The binder covers a patch of a Paenibacillus DUF2007 domain-containing protein where a helix lies beside β-strands and their loops, mixing charged side chains with exposed hydrophobic ones. It is an antibody Fv, and each chain is numbered sequentially. All structures here are modelled and all binding effects predicted from them, not measured.

Target: MFKDRDKAIVRFSGEKEALRAVSSLLVDREVDFVFHKDKGGYLRTIDMLERKAWIALHKELAEKHPALEIKLW

Starting design: VH: QVQLVQSGGGVVQPRRSLRLSCAASGFTFSELNMHWVRQAPGKGLEWVAVIWYDGSKKYYADSVKGRFTVSRDNSKNTLYLQMNSLRAEDTSVYYCARQNNNNDPDYFDMRFLKTWGQGTLVTVSS VL: QPVLTQPPSASGSPGQRVTISCSGSSSNIGSNDVNWYQQLPGTAPKLLIYSNNHRLSGVPDRFSGSKSGTSASLAISGLQSEDEAVYYCAAFGSSSSSEVVFGGGTKLTVL

Folding the sequences together gives this model.
């Protein structure tokens, strides 16, 4: 995978509990984010995440939050 | 590294004006709400003002309304506090602080002041 | 007067556990997350605990926070001399203004 092509602004959609869990992990990793109420609500990272990082986050959250959706921005 | 570097403090006579600056680096300043918090000598923390990431909303503590104006220049990554009609009770160390996000409190209440500047002393003395 | 009520001081010996209380109302702690800030002498405050009980990365696990109703508590176990500081609880206000309300601060002395 090319290093620069694997960085993206990431959007997280799901239940409020899932979004709080994502938020805590992003805070722990010093990744800034904002919440948008549009389209049913989502979190968007301010900083780019490497692909391997957001894939790992999704795997970590998927057991507890199976409806969690991650999109690259 | 995330930094907030403050300037513009000093000694000033009552009823005069002073402008504080807070220069930001290491984060996307234009996406985050910013606050001013002050601390009188030997006293606790007192919230002063907030400005939204895009400058669209500003709120002030009652103790400073009508005298202080918060502003930001997102092209310069700089936060400002214009302090007019200064009083002895405004004597404090003034901190700028960045909120971790720009959330509307009605939708997602996970808000805190993540990074603080080093503080700038303002002394109002006759 | 501070909106949130904290004891003005607390003390303990090294290795002991100390708790610092924070009392508010339904319009602040009752409706919003509580955060805790540590202020070492001569320095700016720094975030310690966010969202009631989450430690910021790099904060020792001997620090813990809790919230019940309109009250919150910061606990420090295994007290160390470097914990000597002033501790502030804080909460954001109700939904429309994003003001922050602070407690009066608790000066912790390590004996």
């Amino acid at each position: 995978m090319f290093k620069d092509r694997d960085k993206a602004i990431v959007r997280f959609s799901g239940e409020k509990e899932a979004l709080r869990a994502v938020s805590s992990l992003l805070v722990d990793r010093e990744v800034d984010f904002v919440f948008h109420k549009d389209k049913g609500g989502y979190l968007r990272t301010i900083d780019m995440l490497e692909r391997k990082a957001w894939i790992a986050l999704h795997k970590e959250l998927a057991e507890k939050h199976p409806a969690l959706e991650i999109k690259l921005w | 590294q995330v930094q907030l570097v403050q300037s513009g403090g000093g000694v000033v006579q009552p009823r005069r004006s002073l402008r504080l600056s807070c220069a930001a680096s290491g984060f996307t300043f234009s996406e985050l709400n910013m606050h001013w918090v002050r601390q009188a000598p030997g006293k606790g923390l007192e919230w002063v003002a907030v400005i939204w990431y895009d400058g669209s909303k500003k709120y002030y503590a009652d103790s400073v309304k009508g005298r202080f104006t918060v502003s930001r220049d997102n092209s310069k990554n700089t936060l400002y506090l214009q302090m007019n009609s200064l009083r002895a009770e405004d004597t404090s160390v003034y901190y700028c602080a960045r909120q971790n996000n720009n959330n509307d409190p009605d939708y997602f209440d996970m808000r805190f002041l993540k990074t603080w500047g080093q503080g700038t002393l303002v002394t109002v003395s006759s | 007067q501070p909106v949130l009520t904290q004891p003005p001081s607390a003390s303990g010996s090294p290795g002991q556990r100390v708790t610092i209380s924070c009392s508010g109302s339904s319009s602040n702690i009752g409706s919003n997350d509580v955060n805790w800030y540590q202020q070492l002498p001569g320095t700016a405050p720094k975030l310690l605990i966010y969202s009631n009980n989450h430690r910021l990365s790099g904060v020792p696990d001997r620090f813990s926070g809790s919230k019940s109703g309109t009250s919150a508590s910061l606990a420090i176990s295994g007290l160390q001399s470097e914990d000597e500081a002033v501790y502030y609880c804080a909460a954001f206000g109700s939904s429309s203004s994003s003001e922050v309300v602070f407690g009066g601060g608790t000066k912790l002395t390590v004996l």

Binder residues are marked heavy or light; unmarked ones are the target's. Initially, heavy CDR-H3 spans helix and strand, while salt bridges join heavy E31 to R44, heavy R98 and heavy K114 to D32, and light D33 to R20. Each mutant is compared with the parent, the best design so far.

## Mutant 1

Problem: Before I order heavy F108→Y with light Y50→V, does the pair hurt binding?

Solution: Yes, predicted binding suffers, so the parent stays. Heavy F108 rests against L19, R20, S23 and F35; tyrosine keeps only F35. Light V50 loses the tyrosine's hydrogen bond to the S24 backbone and merely grazes V27. Both edits loosen contact with the helix, so either could be responsible.

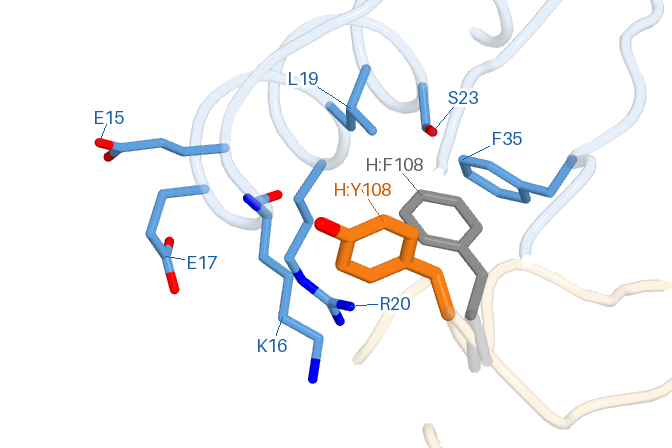
Heavy F108→Y near L19, R20, S23 and F35, with the old side chain gray, the new orange and target residues blue. Only one of the repeated predictions is pictured each time, with dashes for its possible hydrogen bonds; the description keeps to bonds found in a majority of the models.

## Mutant 2

Problem: Which way does heavy N100→Y shift affinity?

Solution: Downward; affinity likely drops, and the edit is discarded. Asparagine only brushes D32 and F33, whereas tyrosine presses against both, reaches V27 and hydrogen-bonds to the V31 backbone. However, heavy N102 leaves V34 and heavy M110 leaves S24, suggesting that the ring displaces its own loop.

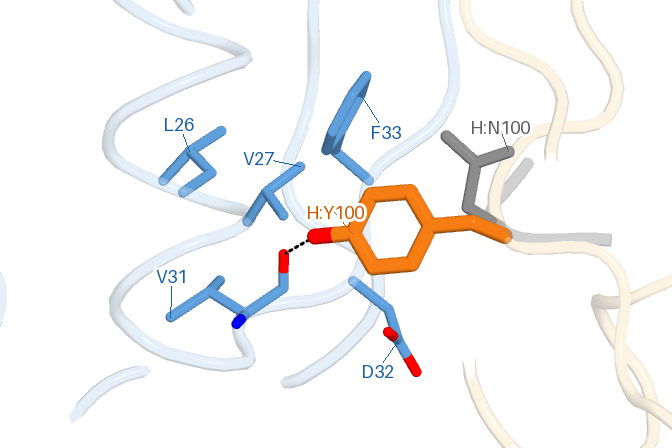
Heavy N100→Y near V27, V31, D32 and F33.

## Mutant 3

Problem: Does light S51→Y with light H54→Q weaken binding?

Solution: No, it strengthens predicted binding, and both edits carry forward. In CDR-L2, light S51 hardly reaches R20, but tyrosine lies against R20 and S23 and hydrogen-bonds to S23. Light 54 skims S24 either way. A ring suits arginine's long side chain, making tyrosine the plausible contributor, though it is not tested alone.

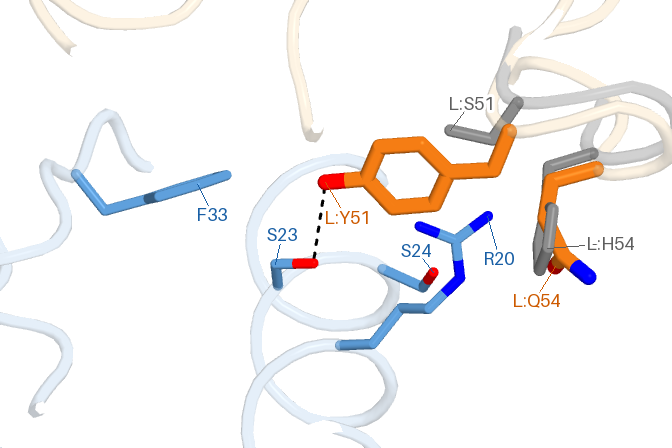
Light S51→Y and light H54→Q near R20, S23 and S24.

## Mutant 4

Problem: Before heavy M110→P, heavy F112→Y and light Y51→S go on the order sheet, do they hurt binding?

Solution: Yes, predicted binding suffers badly, and the parent stays. In the parent, heavy M110 contacts R20 and F35, heavy F112 meets V27, and light Y51 holds R20 and S23. The mutant cannot be placed reliably, so its contacts are unknown. Proline may distort CDR-H3, while serine gives up the ring beside the helix.

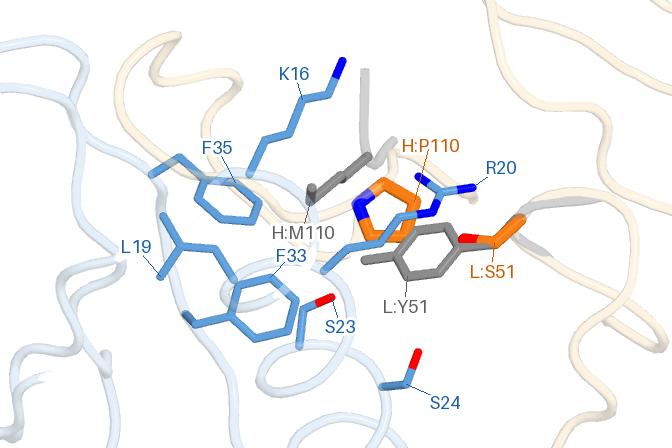
Light Y51→S and heavy M110→P, laid onto the parent's pose, near R20, S23 and F35.

## Mutant 5

Problem: In which direction does heavy N101→G move affinity?

Solution: Neither; affinity is likely unchanged, and the parent stays. Asparagine lightly touches F33 and V34, and glycine still skims F33. This CDR-H3 side chain apparently contributes little here.

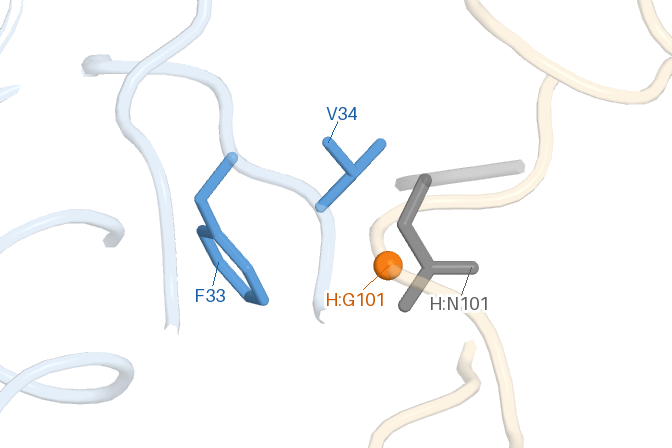
Heavy N101→G beside F33 and V34.

## Mutant 6

Problem: Does heavy F108→T weaken binding?

Solution: No, predicted binding strengthens, and this becomes the parent. Phenylalanine now contacts K16, L19 and F35, while threonine makes no lasting contact. Heavy F112 also leaves V27, but heavy D104 settles against H36 and K37, hydrogen-bonding to the K37 backbone. Removing the ring may let the loop sit better along the strand.

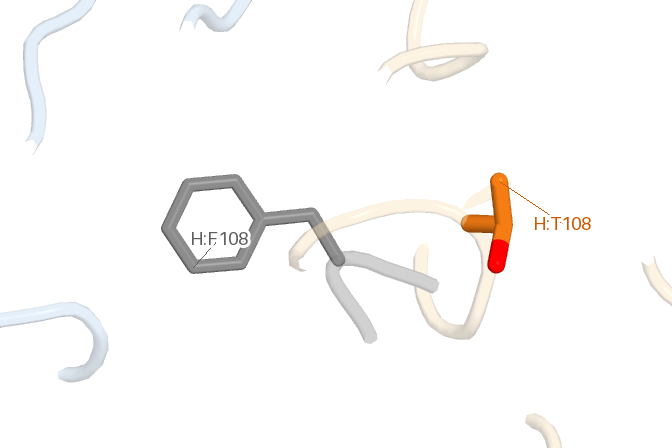
Heavy F108→T, with the old binder laid onto the new pose and no target residue close enough to draw.

## Mutant 7

Problem: Before I order heavy L32→M with heavy M110→L, do they hurt binding?

Solution: Yes, modelled binding suffers, and neither is kept. In CDR-H1, heavy 32 trades faint contact with D32 and I46 for firmer contact with D32. Heavy L110 meets K16, R20 and F35 just as methionine does. These contacts do not explain the drop.

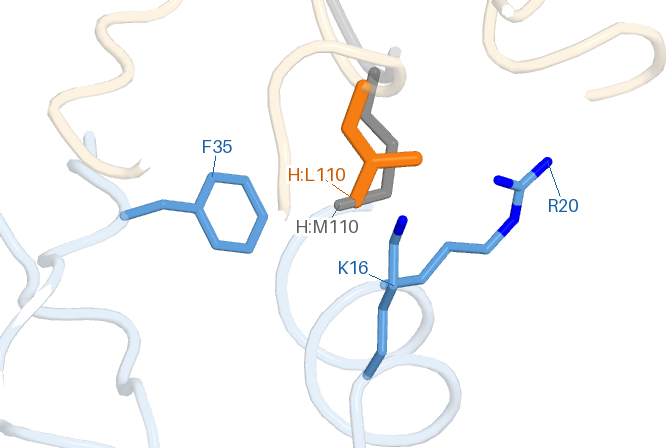
Heavy M110→L among K16, R20 and F35.

## Mutant 8

Problem: Which way do heavy N102→Y, heavy T108→D and light D33→Y shift affinity?

Solution: Downward; affinity likely falls, so the parent stays. Heavy 102 goes from resting on F35 to grazing the strand, and heavy 108 still has no steady partner. Light Y33 touches and hydrogen-bonds to R20 but cannot keep aspartate's salt bridge. Losing that charge pairing is one possible cause.

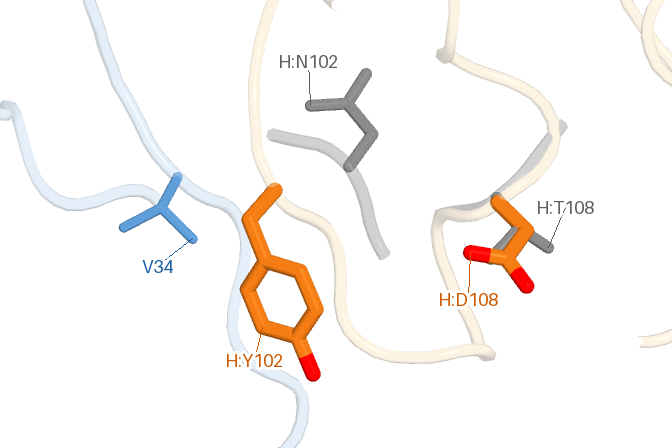
Heavy N102→Y and heavy T108→D with V34, the old binder laid onto the new pose.

## Mutant 9

Problem: Does heavy Y107→N weaken binding?

Solution: Yes, it is predicted to, so tyrosine stays. Its ring spans K16 and L19 on the helix and the stretch from F35 to K37. Asparagine retains only F35, and heavy D106 loses its backbone hydrogen bond to K16. A small polar side chain seems unable to cover this broad surface.

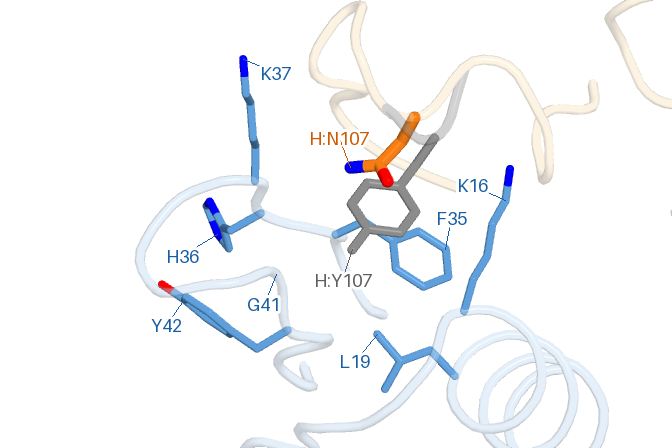
Heavy Y107→N among K16, L19, F35, H36 and K37.

## Mutant 10

Problem: Before I order heavy N101→F, heavy D104→Y and heavy D109→A together, will binding suffer?

Solution: Yes, it is expected to, and none is kept. Heavy 101 shifts from V34 to F33 and F35. Heavy Y104 adds F35 but loses the hydrogen bond to the K37 backbone, and heavy A109 gives up a salt bridge with K16. The added rings apparently fail to repay the lost polar contacts.

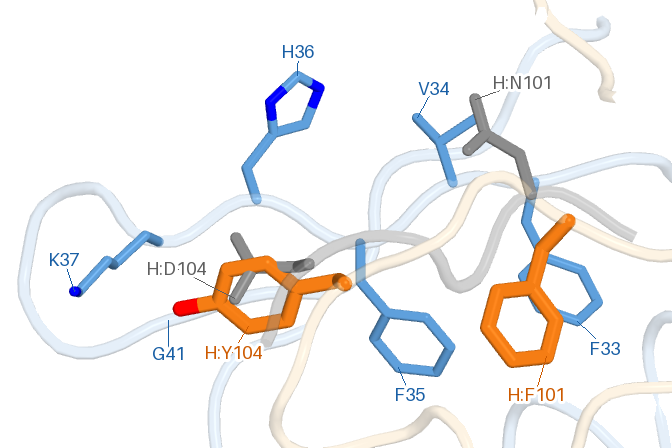
Heavy D104→Y and heavy N101→F along F33 to K37.

## Mutant 11

Problem: Where does affinity go with heavy F27→S, heavy D104→G and light Y51→E?

Solution: Downward; it likely drops sharply, and the parent stays. Heavy F27 only brushes D32, but heavy D104 engages H36 and K37, and light Y51 engages R20 and S23. No trustworthy pose emerges for the mutant, perhaps because it loses footholds on strand and helix together.

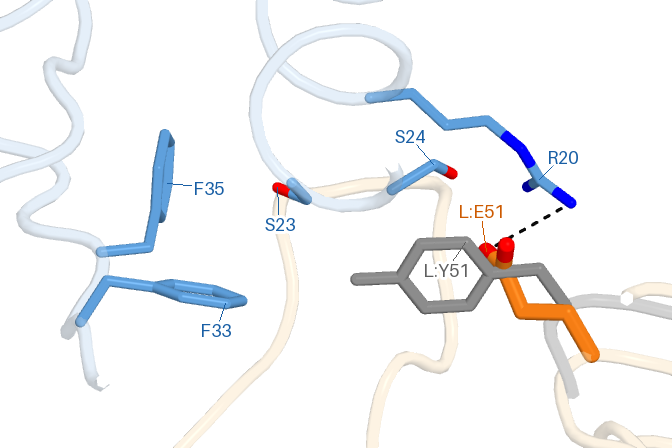
Light Y51→E near R20, S23 and S24.

## Mutant 12

Problem: Do heavy F27→Y, heavy N101→G and heavy P105→G weaken binding?

Solution: No, they strengthen predicted binding, and all carry forward. Heavy 27 still skims D32, and heavy 105 skims K37. Heavy 101 exchanges its V34 contact for a backbone-to-backbone hydrogen bond with F33. Heavy N103 and heavy D104 gain hydrogen bonds to the F35 backbone, although packing around K37 recedes. Glycine's flexibility may let the loop align with the strand, but heavy N101→G alone is neutral in an earlier parent, so credit belongs to the combination.

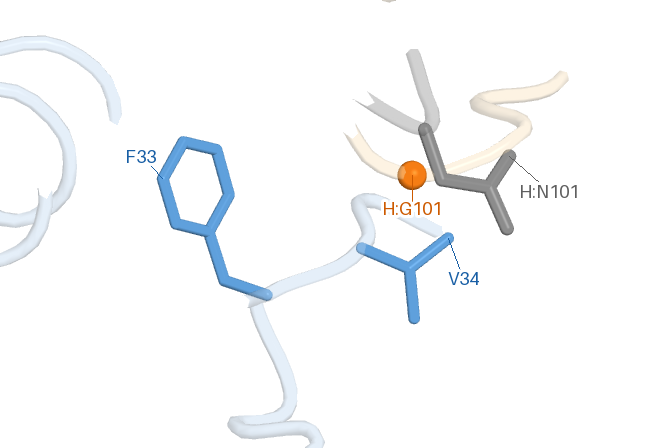
Heavy N101→G next to F33 and V34.

## Mutant 13

Problem: Before heavy M110→D and light N52→D go on the order sheet, do they hurt binding?

Solution: Yes, computed binding suffers greatly, so both are dropped. Methionine lies against K16, R20 and F35; aspartate keeps F35 and forms a salt bridge with R20, but loses K16. Light 52 loses its faint touch on R20. Heavy G101 and heavy N103 lose their strand hydrogen bonds, suggesting that the added charges pull the loop out of position.

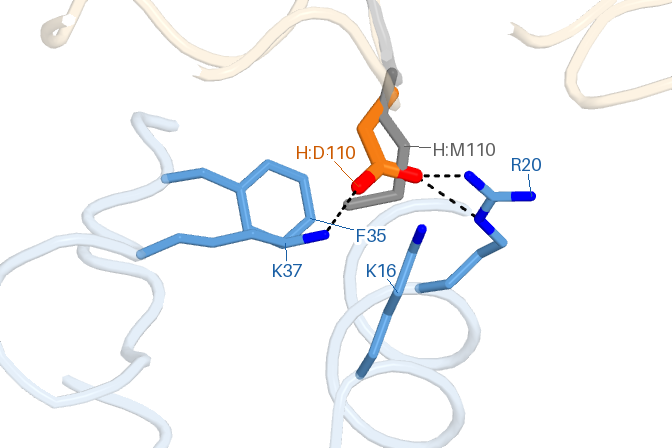
Heavy M110→D among K16, R20, F35 and K37.

## Mutant 14

Problem: Which way does heavy L32→F move affinity?

Solution: Neither way; affinity likely stays about the same, and the parent remains. The larger side chain keeps D32 and reaches I46. Elsewhere, heavy D104 regains packing against K37 while heavy G101 loses its bond to F33, so gains and losses may cancel.

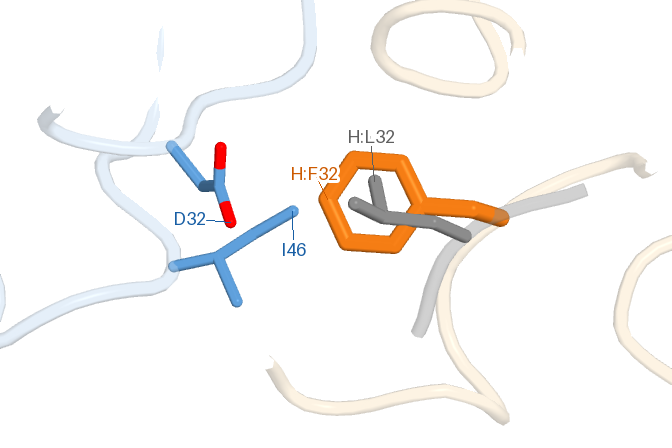
Heavy L32→F near D32 and I46.

## Mutant 15

Problem: Does heavy D109→P weaken binding?

Solution: Yes, predicted binding is far weaker, so aspartate stays. Its salt bridge with K16 disappears, and proline only grazes R20. Heavy G101 and heavy N103 also lose their strand hydrogen bonds. Proline probably costs both a charge pair and the loop's shape.

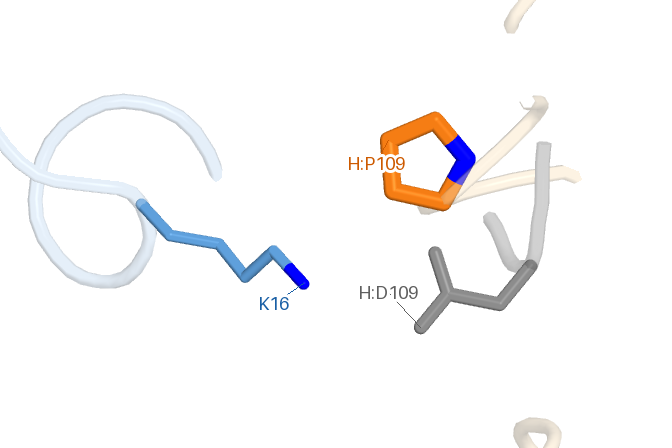
Heavy D109→P beside K16.

## Mutant 16

Problem: Before I order heavy T28→E, does it hurt binding?

Solution: No, the prediction is essentially neutral, and the parent stays. Threonine in CDR-H1 brushes I46 and D47; the longer glutamate leans on I46, as heavy L32 now does. Extra contact here seems to add little.

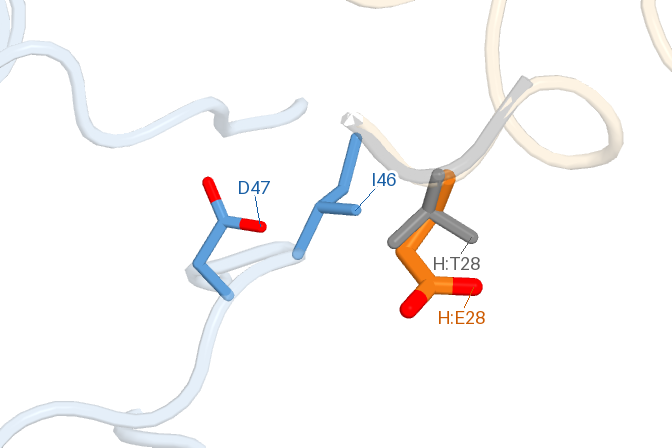
Heavy T28→E near I46 and D47.

## What the target wants

The best design is mutant 12, predicted to bind far better than the start. It carries heavy F27→Y, N101→G, P105→G and F108→T, plus light S51→Y and H54→Q.

Final design: VH: QVQLVQSGGGVVQPRRSLRLSCAASGYTFSELNMHWVRQAPGKGLEWVAVIWYDGSKKYYADSVKGRFTVSRDNSKNTLYLQMNSLRAEDTSVYYCARQNGNNDGDYTDMRFLKTWGQGTLVTVSS VL: QPVLTQPPSASGSPGQRVTISCSGSSSNIGSNDVNWYQQLPGTAPKLLIYYNNQRLSGVPDRFSGSKSGTSASLAISGLQSEDEAVYYCAAFGSSSSSEVVFGGGTKLTVL

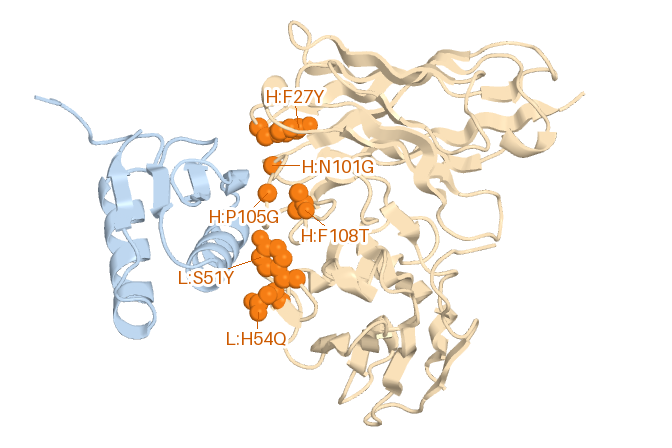
The final complex, with the target pale blue, the binder pale orange and side chains changed from the start as orange spheres.

Along the strand, the predictions favor a CDR-H3 that hydrogen-bonds to the target's backbone, through small or polar residues: heavy G101 at F33, and heavy N103 and heavy D104 at F35. Between strand and helix, they favor a broad aromatic at heavy 107 and a flexible hydrophobic methionine at heavy 110. On the helix, they favor tyrosine at light 51 against R20 and S23, and at light 50 against V27. The best model also pairs complementary charges: heavy D109 with K16, light D33 with R20, heavy E31 with R44, and heavy R98 with D32.

The predictions prefer threonine to phenylalanine at heavy 108, and disfavor tyrosine at heavy 100, asparagine at heavy 107 and proline at heavy 109. Replacing heavy M110 or light Y51 also looks risky, though those edits come only in combinations. Above all, they argue against adding bulk or charge at the expense of the loop's fit along the strand.